A leucine on one strand of the target, a TusA family sulfurtransferase from Magnetococcales, lies where all three CDR loops of the starting nanobody meet. The site around it combines strands, which offer backbone hydrogen bonds, with a neighbouring helical surface.

Target sequence: MADAFLDITDAVCPMTFVRVKLQLECMSPGSRLTIRLNGGEPLENIPLSLQEEGLRIESLTADGACHRLVVIC

Starting nanobody: QVQLQESGGGLVQAGGSLRLSCAASGGTSSILTMAWFRQAPGKAREFAAGIIIWNGETDYEDSVKGRFTISRDNAKNTMYLQMNSLKPEDTAVYYCAAAEKYEAGRIGEEDLYDYWGKGTQVTVSS

This is the structural model for those sequences.
């Protein structure tokens, strides 16, 4: 199992979610993906979209001016 | 700075209902989890109900399930606790709490929450 980290703070919709989806396609079931994302639209949309696709959100926390989202593949 | 203010507490007879409100102000866009805790006289403060802001999911302490309903009006940044079929053991100070984080399985844990209201007294007489 290979946990991974993805920083999408330099991207804007829809590239934010596209990058997340591409990363998840390379990961084994049960692995953790830690995502660093901006507040606002990404914070409102990325966790909900991943949950709607059946992924489990483990945590969502502050990381300076940004946030860290941990999802289980 | 997030500020929380509770209202709606009071005295009610057993079997009655109350609706608590928690108005949130300040930097509320960072709030990801909100909850109601309660502290009965001589007891530790305990979780009653919680809501995850980004997906609307709720959780309840077993003794209040089916009687209490937590909800939120996103447009008004206000959380509510509808308390029905009240019992004397529901007598407590009820606190609104908010966190700038979400962690699976921890919505009922006091140390998750960064912001707290001053509390509102609910007294249920027999």
């Amino acid at each position: 199992m290979a946990d991974a980290f993805l920083d999408i703070t330099d991207a804007v919709c829809p590239m934010t979610f596209v990058r997340v989806k591409l990363q998840l396609e390379c990961m084994s079931p049960g692995s953790r993906l830690t995502i660093r994302l901006n507040g606002g639209e990404p914070l409102e949309n990325i966790p909900l979209s991943l949950q709607e696709e059946g992924l489990r959100i483990e945590s969502l926390t502050a990381d300076g001016a940004c946030h860290r989202l941990v999802v289980i593949c | 700075q997030v500020q929380l203010q509770e209202s709606g507490g009071g005295l009610v007879q057993a079997g009655g209902s109350l609706r608590l409100s928690c108005a949130a102000s300040g930097g509320t866009s960072s709030i990801l989890t909100m909850a109601w805790f309660r502290q009965a006289p001589g007891k530790a403060r305990e979780f009653a109900a919680g809501i995850i802001i980004w997906n609307g999911e709720t959780d309840y302490e077993d003794s209040v399930k089916g009687r209490f309903t937590i909800s939120r009006d996103n447009a008004k940044n206000t959380m509510y606790l509808q308390m029905n079929s009240l019992k004397p053991e529901d007598t407590a100070v009820y606190y609104c709490a908010a966190a700038e984080k979400y962690e699976a399985g921890r919505i009922g844990e006091e140390d998750l929450y960064d912001y707290w209201g001053k509390g509102t007294q609910v007294t249920v007489s027999s």

The structures and binding changes described here are all computed predictions, not measurements. Residues are numbered sequentially along each chain, without an antibody numbering scheme.

At the start, the binder's L32 in CDR1 rests on that leucine, target L60. In CDR2, W54 lies against target P47, L48, Q51, I57 and L60, while the binder's N55 and E57 hydrogen-bond to target Q51. In CDR3, K101 touches target T61, and Y102 and A104 pair their backbones with target L60 and E58, respectively. Each variant is built on the running best, initially this design, and only an improvement is carried forward.

Per the model, Y102D in CDR3 probably impairs recognition of the target. Aspartate keeps the backbone bond to target L60 but gives up the ring's packing against target I57 and S59. The binder's N55 also loses its bond to target Q51. New contacts from binder L32 and E103 apparently fail to compensate, suggesting that backbone pairing is only part of this position's job.

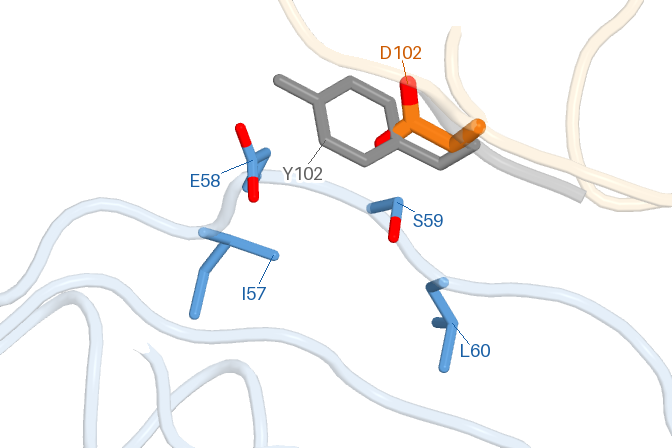
Y102D, with the old side chain in gray, the new one in orange, and target I57, E58, S59 and L60 in blue. In every panel, a dashed line is a polar contact in that particular model; the text goes by what most predictions agree on, which may be fewer bonds.

Should K101F be made next door, recognition of the target is expected to deteriorate. Phenylalanine touches target T61 just as lysine does, and binder E103 settles against target S59, so the contacts do not explain the decline. A flexible, positively charged side chain may suit this position better than a rigid hydrophobic ring.

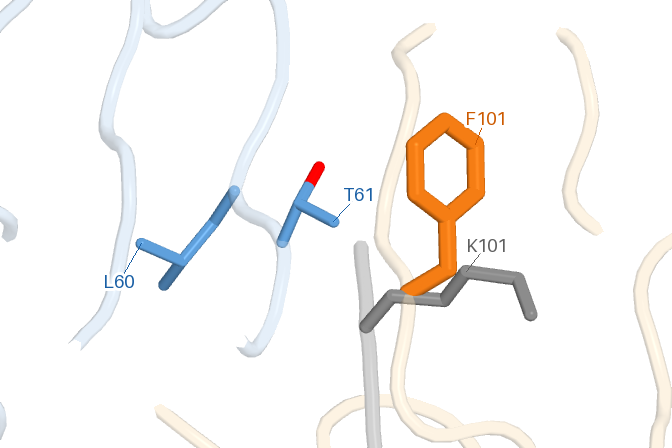
K101F beside target L60 and T61.

Variant Y102L has far lower predicted affinity than the running best. Where tyrosine covers target I57 and S59, the leucine variant cannot be placed reliably on the target. Hydrophobic character alone seems insufficient, perhaps because a branched side chain cannot reproduce the broad, flat face of a ring.

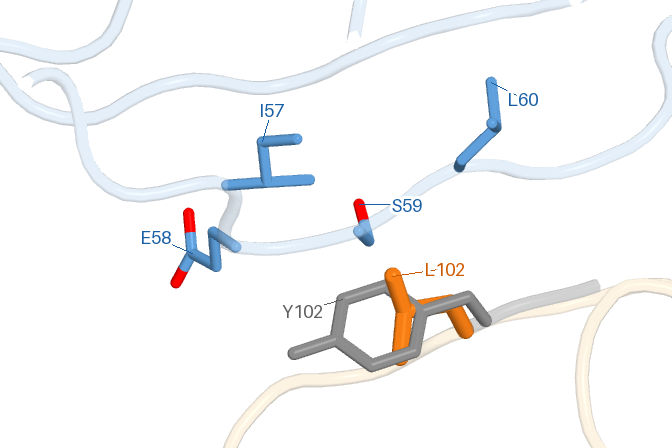
Y102L with target I57, E58, S59 and L60.

Per the model, L32A/E103W probably weakens recognition. In CDR1, alanine scarcely reaches target L60, on which leucine rests. In CDR3, tryptophan lies against target S59 and T61, which glutamate only grazes, and the binder's S30 and W54 gain hydrogen bonds to target H67 and Q51. Added contacts evidently do not guarantee a better design, though neither change can be blamed individually.

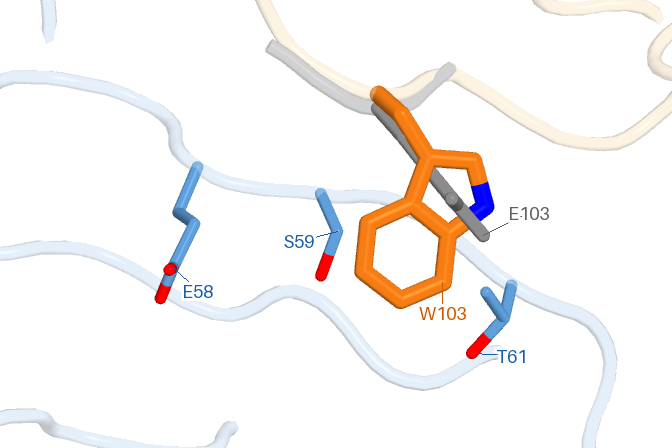
E103W near target E58, S59 and T61.

Should Y102G be made, recognition is predicted to deteriorate sharply. Glycine removes the whole side chain that lies on target I57 and S59, and no dependable bound arrangement emerges. It also makes a backbone more flexible, which could unsettle the pairing with target L60.

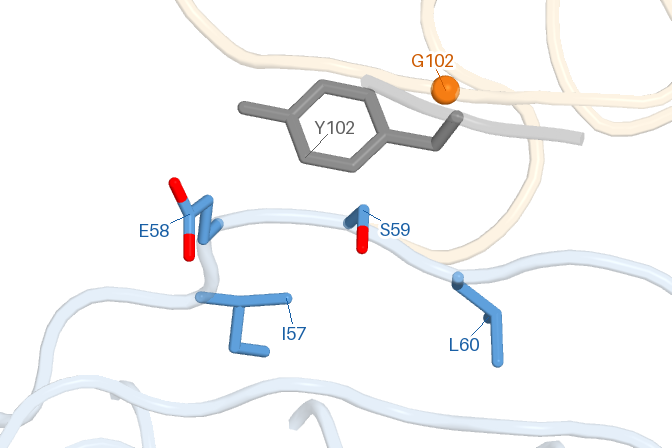
Y102G alongside target residues I57 to L60.

For variant A104P/G108Y, both changes in CDR3, modelled affinity is lower than for the running best. Its position on the target is uncertain. Proline lacks an amide hydrogen and restricts the backbone, so it plausibly disrupts the pairing of A104 with target E58. Binder G108 has no stable target contact, but a bulky tyrosine there could also disturb the loop.

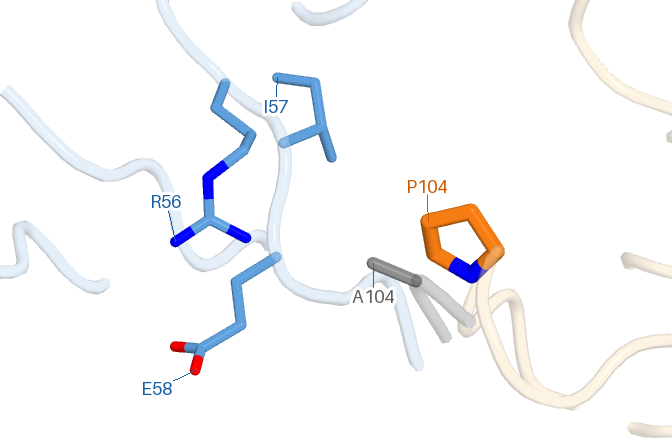
A104P with target R56, I57 and E58.

According to the model, E103D/L112E in CDR3 probably impairs recognition. The shorter aspartate still brushes target E58 and S59 but no longer reaches T61, and binder position 112 makes no lasting contact as either residue. Over in CDR2, W54 loses touch with target L48, which suggests that a change in one loop can alter how another sits.

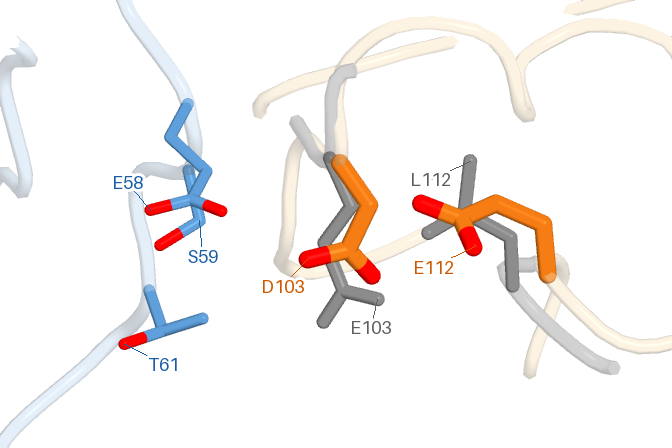
The E103D/L112E variant near target E58, S59 and T61.

Should A104I be made, recognition is expected to continue essentially unaltered. Isoleucine preserves both the backbone bond and the packing with target E58, and extends to target R56. There appears to be room for a larger residue, but laying a hydrocarbon beside these charged side chains brings no clear benefit. Alanine stays.

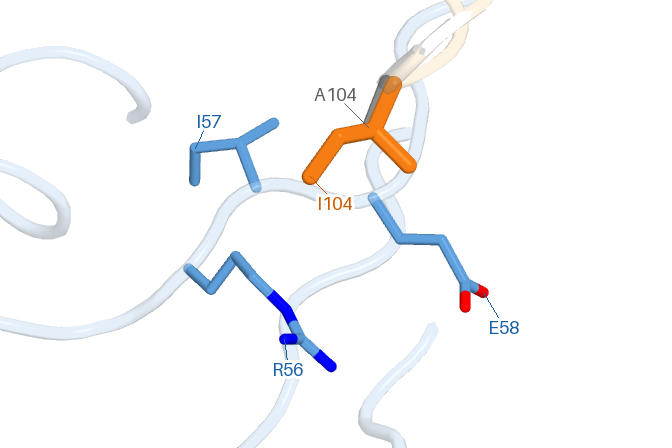
A104I beside target R56, I57 and E58.

Variant N55I in CDR2 falls below the running best in predicted affinity. Asparagine's amide hydrogen-bonds to target Q51, whereas isoleucine has no polar side-chain group and leans on target L48 instead. Its neighbour W54 loses contact with target L48 and I57, so the change may both remove a bond and displace the adjacent ring.

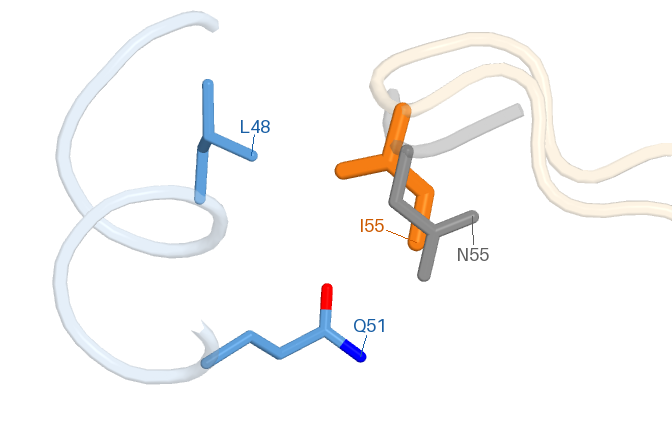
N55I with target L48 and Q51.

Per the model, W54N probably impairs recognition severely. Tryptophan spans the target's helical P47, L48 and Q51 and its strand residues I57 and L60. With asparagine, the complex has no trustworthy predicted arrangement. A small polar amide is presumably a poor cover for this broad, mostly hydrophobic patch.

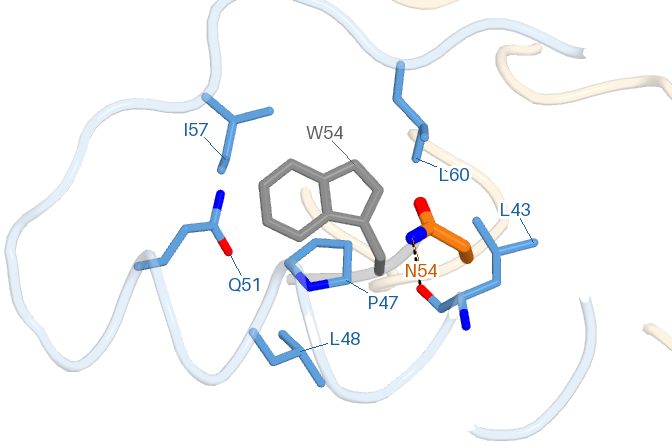
W54N among target L43, P47, L48, Q51, I57 and L60.

Should E103D be made alone, recognition is predicted to deteriorate. As in the earlier pair, the faint contact with target T61 disappears and binder W54 parts from target L48. Shortening this side chain by one methylene is therefore enough to do harm without L112E. Since the charge is unchanged, reach or backbone preference is the likelier cause.

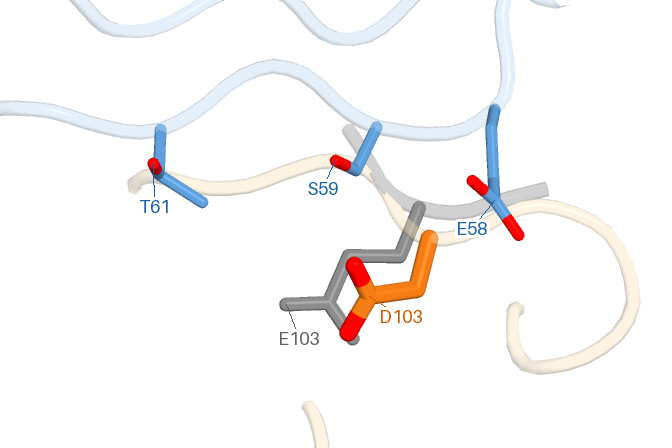
E103D next to target E58, S59 and T61.

Variant L32G/W54F has higher predicted affinity than the running best and takes its place. Phenylalanine touches the same target residues as tryptophan: P47, L48, Q51, I57 and L60. Glycine, meanwhile, gives up CDR1's hold on target L60. The smaller ring may fit more comfortably, or trimming both residues may relieve crowding around that leucine. Their effects cannot be separated, and both changes are carried forward.

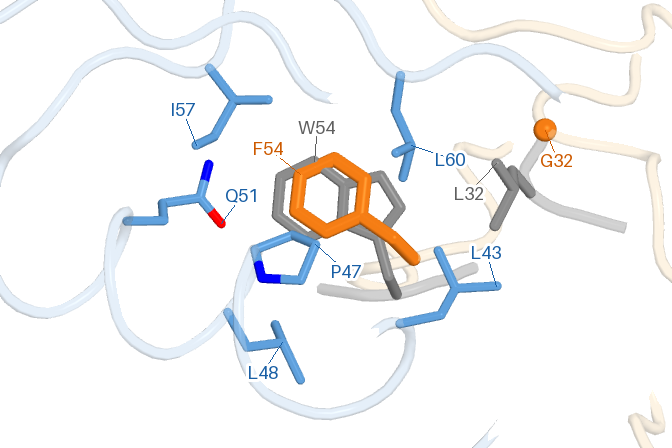
L32G/W54F with target L43, P47, L48, Q51, I57 and L60.

Per the model, G32H probably enhances recognition greatly. Where glycine makes no lasting contact, histidine nestles against target L43, L60, T61 and H67 and hydrogen-bonds to H67. The binder's E57 also bonds to target Q51 again. A compact ring with polar nitrogens seems well matched to this partly hydrophobic, partly polar corner. H32 joins F54 in the running best.

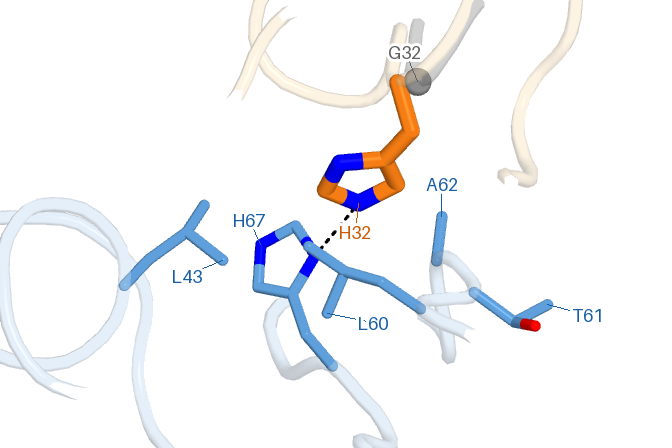
G32H among target L43, L60, T61, A62 and H67.

Should H32Y be made, recognition is expected to deteriorate steeply. Tyrosine still touches target L60, T61 and H67 and keeps a hydrogen bond to H67, but it misses target L43. In CDR2, F54 leaves target L48 and Q51, and binder E57 loses its bond to Q51. The longer side chain may lever the nanobody away from the helical surface.

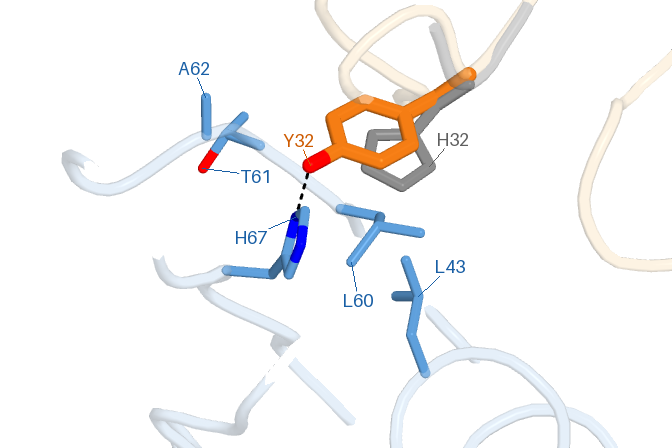
H32Y with target L43, L60, T61, A62 and H67.

For variant K101R/Y102K, computed affinity is far below that of the running best. Arginine maintains the contact with target T61. Lysine at 102 keeps the backbone pairing with target L60 and bonds to the backbone of target I57, but the ring's packing on I57, S59 and L60 is gone, as is the bond from binder E57 to target Q51. Given the other replacements of Y102, losing the ring is the likelier cause, although this pair does not isolate it.

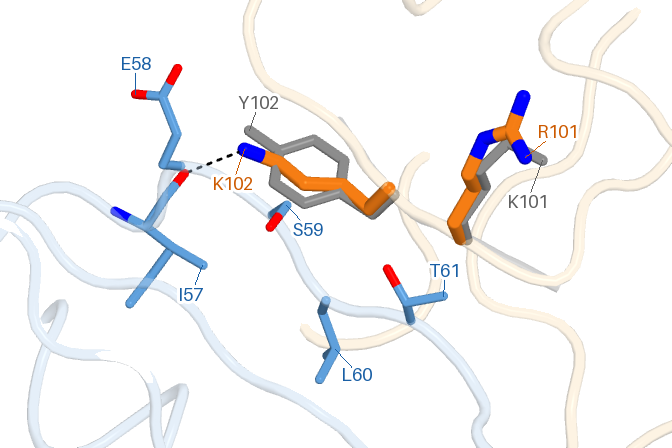
K101R/Y102K along target residues I57 to T61.

In the model, N55F probably does major damage to recognition. Asparagine touches and hydrogen-bonds to target Q51, while phenylalanine moves onto target P47 and I57, part of the patch that binder F54 covers. F54 in turn loses target Q51 and I57. As with isoleucine, a hydrophobic residue at 55 seems to compete with its neighbour while sacrificing a polar bond.

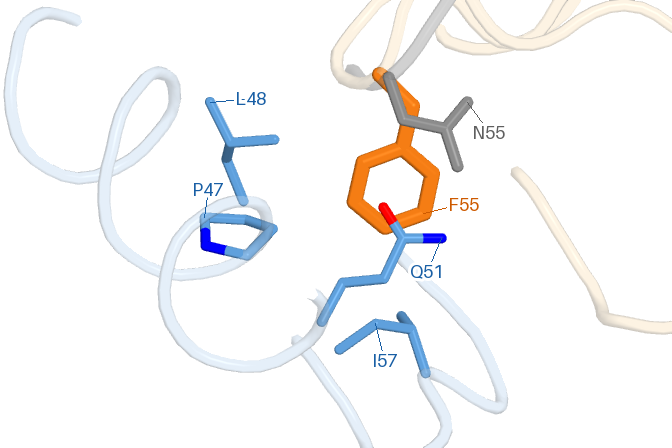
N55F near target P47, L48, Q51 and I57.

Should S29T be made in CDR1, predicted recognition stays about the same. Serine and threonine both merely skim target L43 and H67, so the added methyl group probably has little to act on at this fringe of the site. The running best keeps serine.

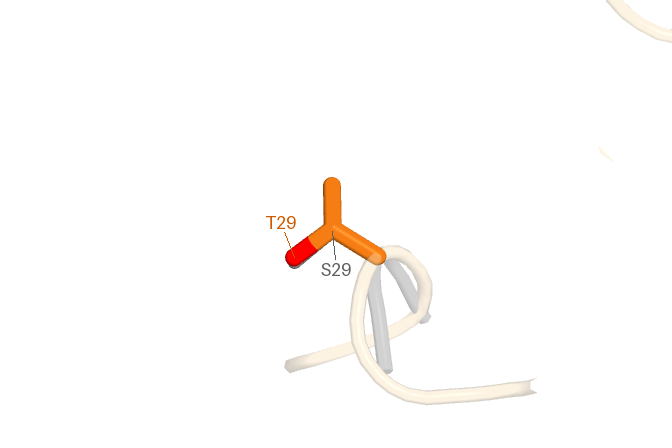
S29T, with no target residue near enough to be drawn.

Variant H32I has much lower modelled affinity than the running best. Isoleucine keeps the hydrophobic contacts with target L43 and L60 but loses target T61 and H67, hydrogen bond included. Binder F54 also slips off target L48 and Q51. Together with the tyrosine result, this suggests that position 32 needs both polarity and a particular size.

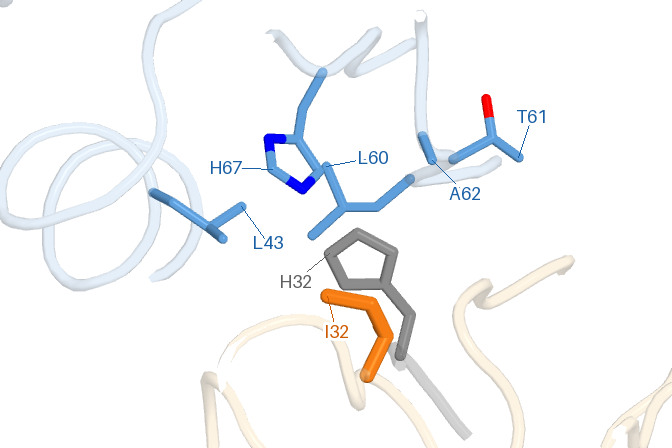
H32I beside target L43, L60, T61, A62 and H67.

Per the model, K101R/A104E probably enhances recognition, and both changes are kept. Arginine rests on target T61 as lysine does. Glutamate retains the backbone bond and packing with target E58 and adds a salt bridge to target R56, although binder E57 loses its bond to target Q51. Charge pairing is an appealing explanation, since isoleucine reaches R56 without benefit, but neither change is tested alone.

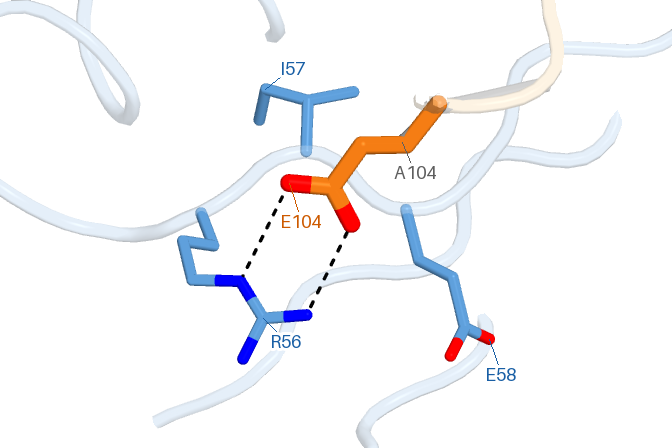
A104E with target R56, I57 and E58.

The best design overall carries L32H/W54F/K101R/A104E. It is predicted to bind far better than the starting nanobody, and its interface is modelled with confidence.

Final nanobody: QVQLQESGGGLVQAGGSLRLSCAASGGTSSIHTMAWFRQAPGKAREFAAGIIIFNGETDYEDSVKGRFTISRDNAKNTMYLQMNSLKPEDTAVYYCAAAERYEEGRIGEEDLYDYWGKGTQVTVSS

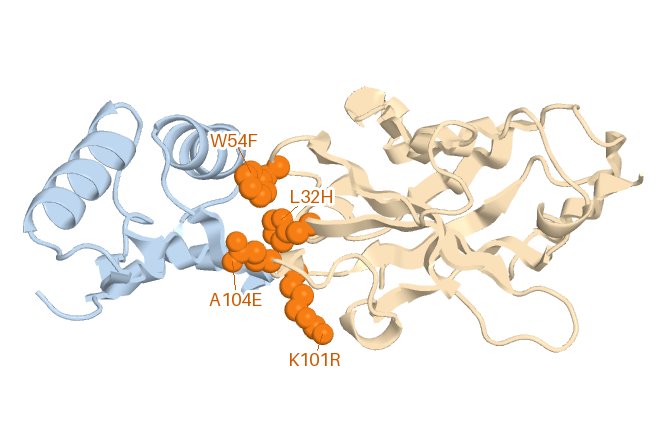
The whole final complex, with the target in pale blue, the binder in pale orange and the side chains that differ from the start as orange spheres.

Against this target, the predictions favor a CDR3 that runs along the strand, with the backbones of binder E100, Y102 and E104 bonded to target A62, L60 and E58, respectively. On that frame they favor tyrosine at 102 to cover target I57, S59 and L60, a long basic residue at 101 against target T61, and glutamate over aspartate at 103. Glutamate at 104, facing target R56, does well in combination with R101.

In the other loops, they favor histidine at 32 between target L43, L60, T61 and H67, an aromatic ring at 54 bridging helix and strand, and a small hydrogen-bonding asparagine at 55 for target Q51. They argue against replacing the rings at 54 or 102 with nonaromatic residues, putting hydrophobic bulk at 55 or 101, exchanging H32 for a longer ring or a purely hydrophobic side chain, and, less certainly, placing proline where CDR3 pairs with the target's backbone.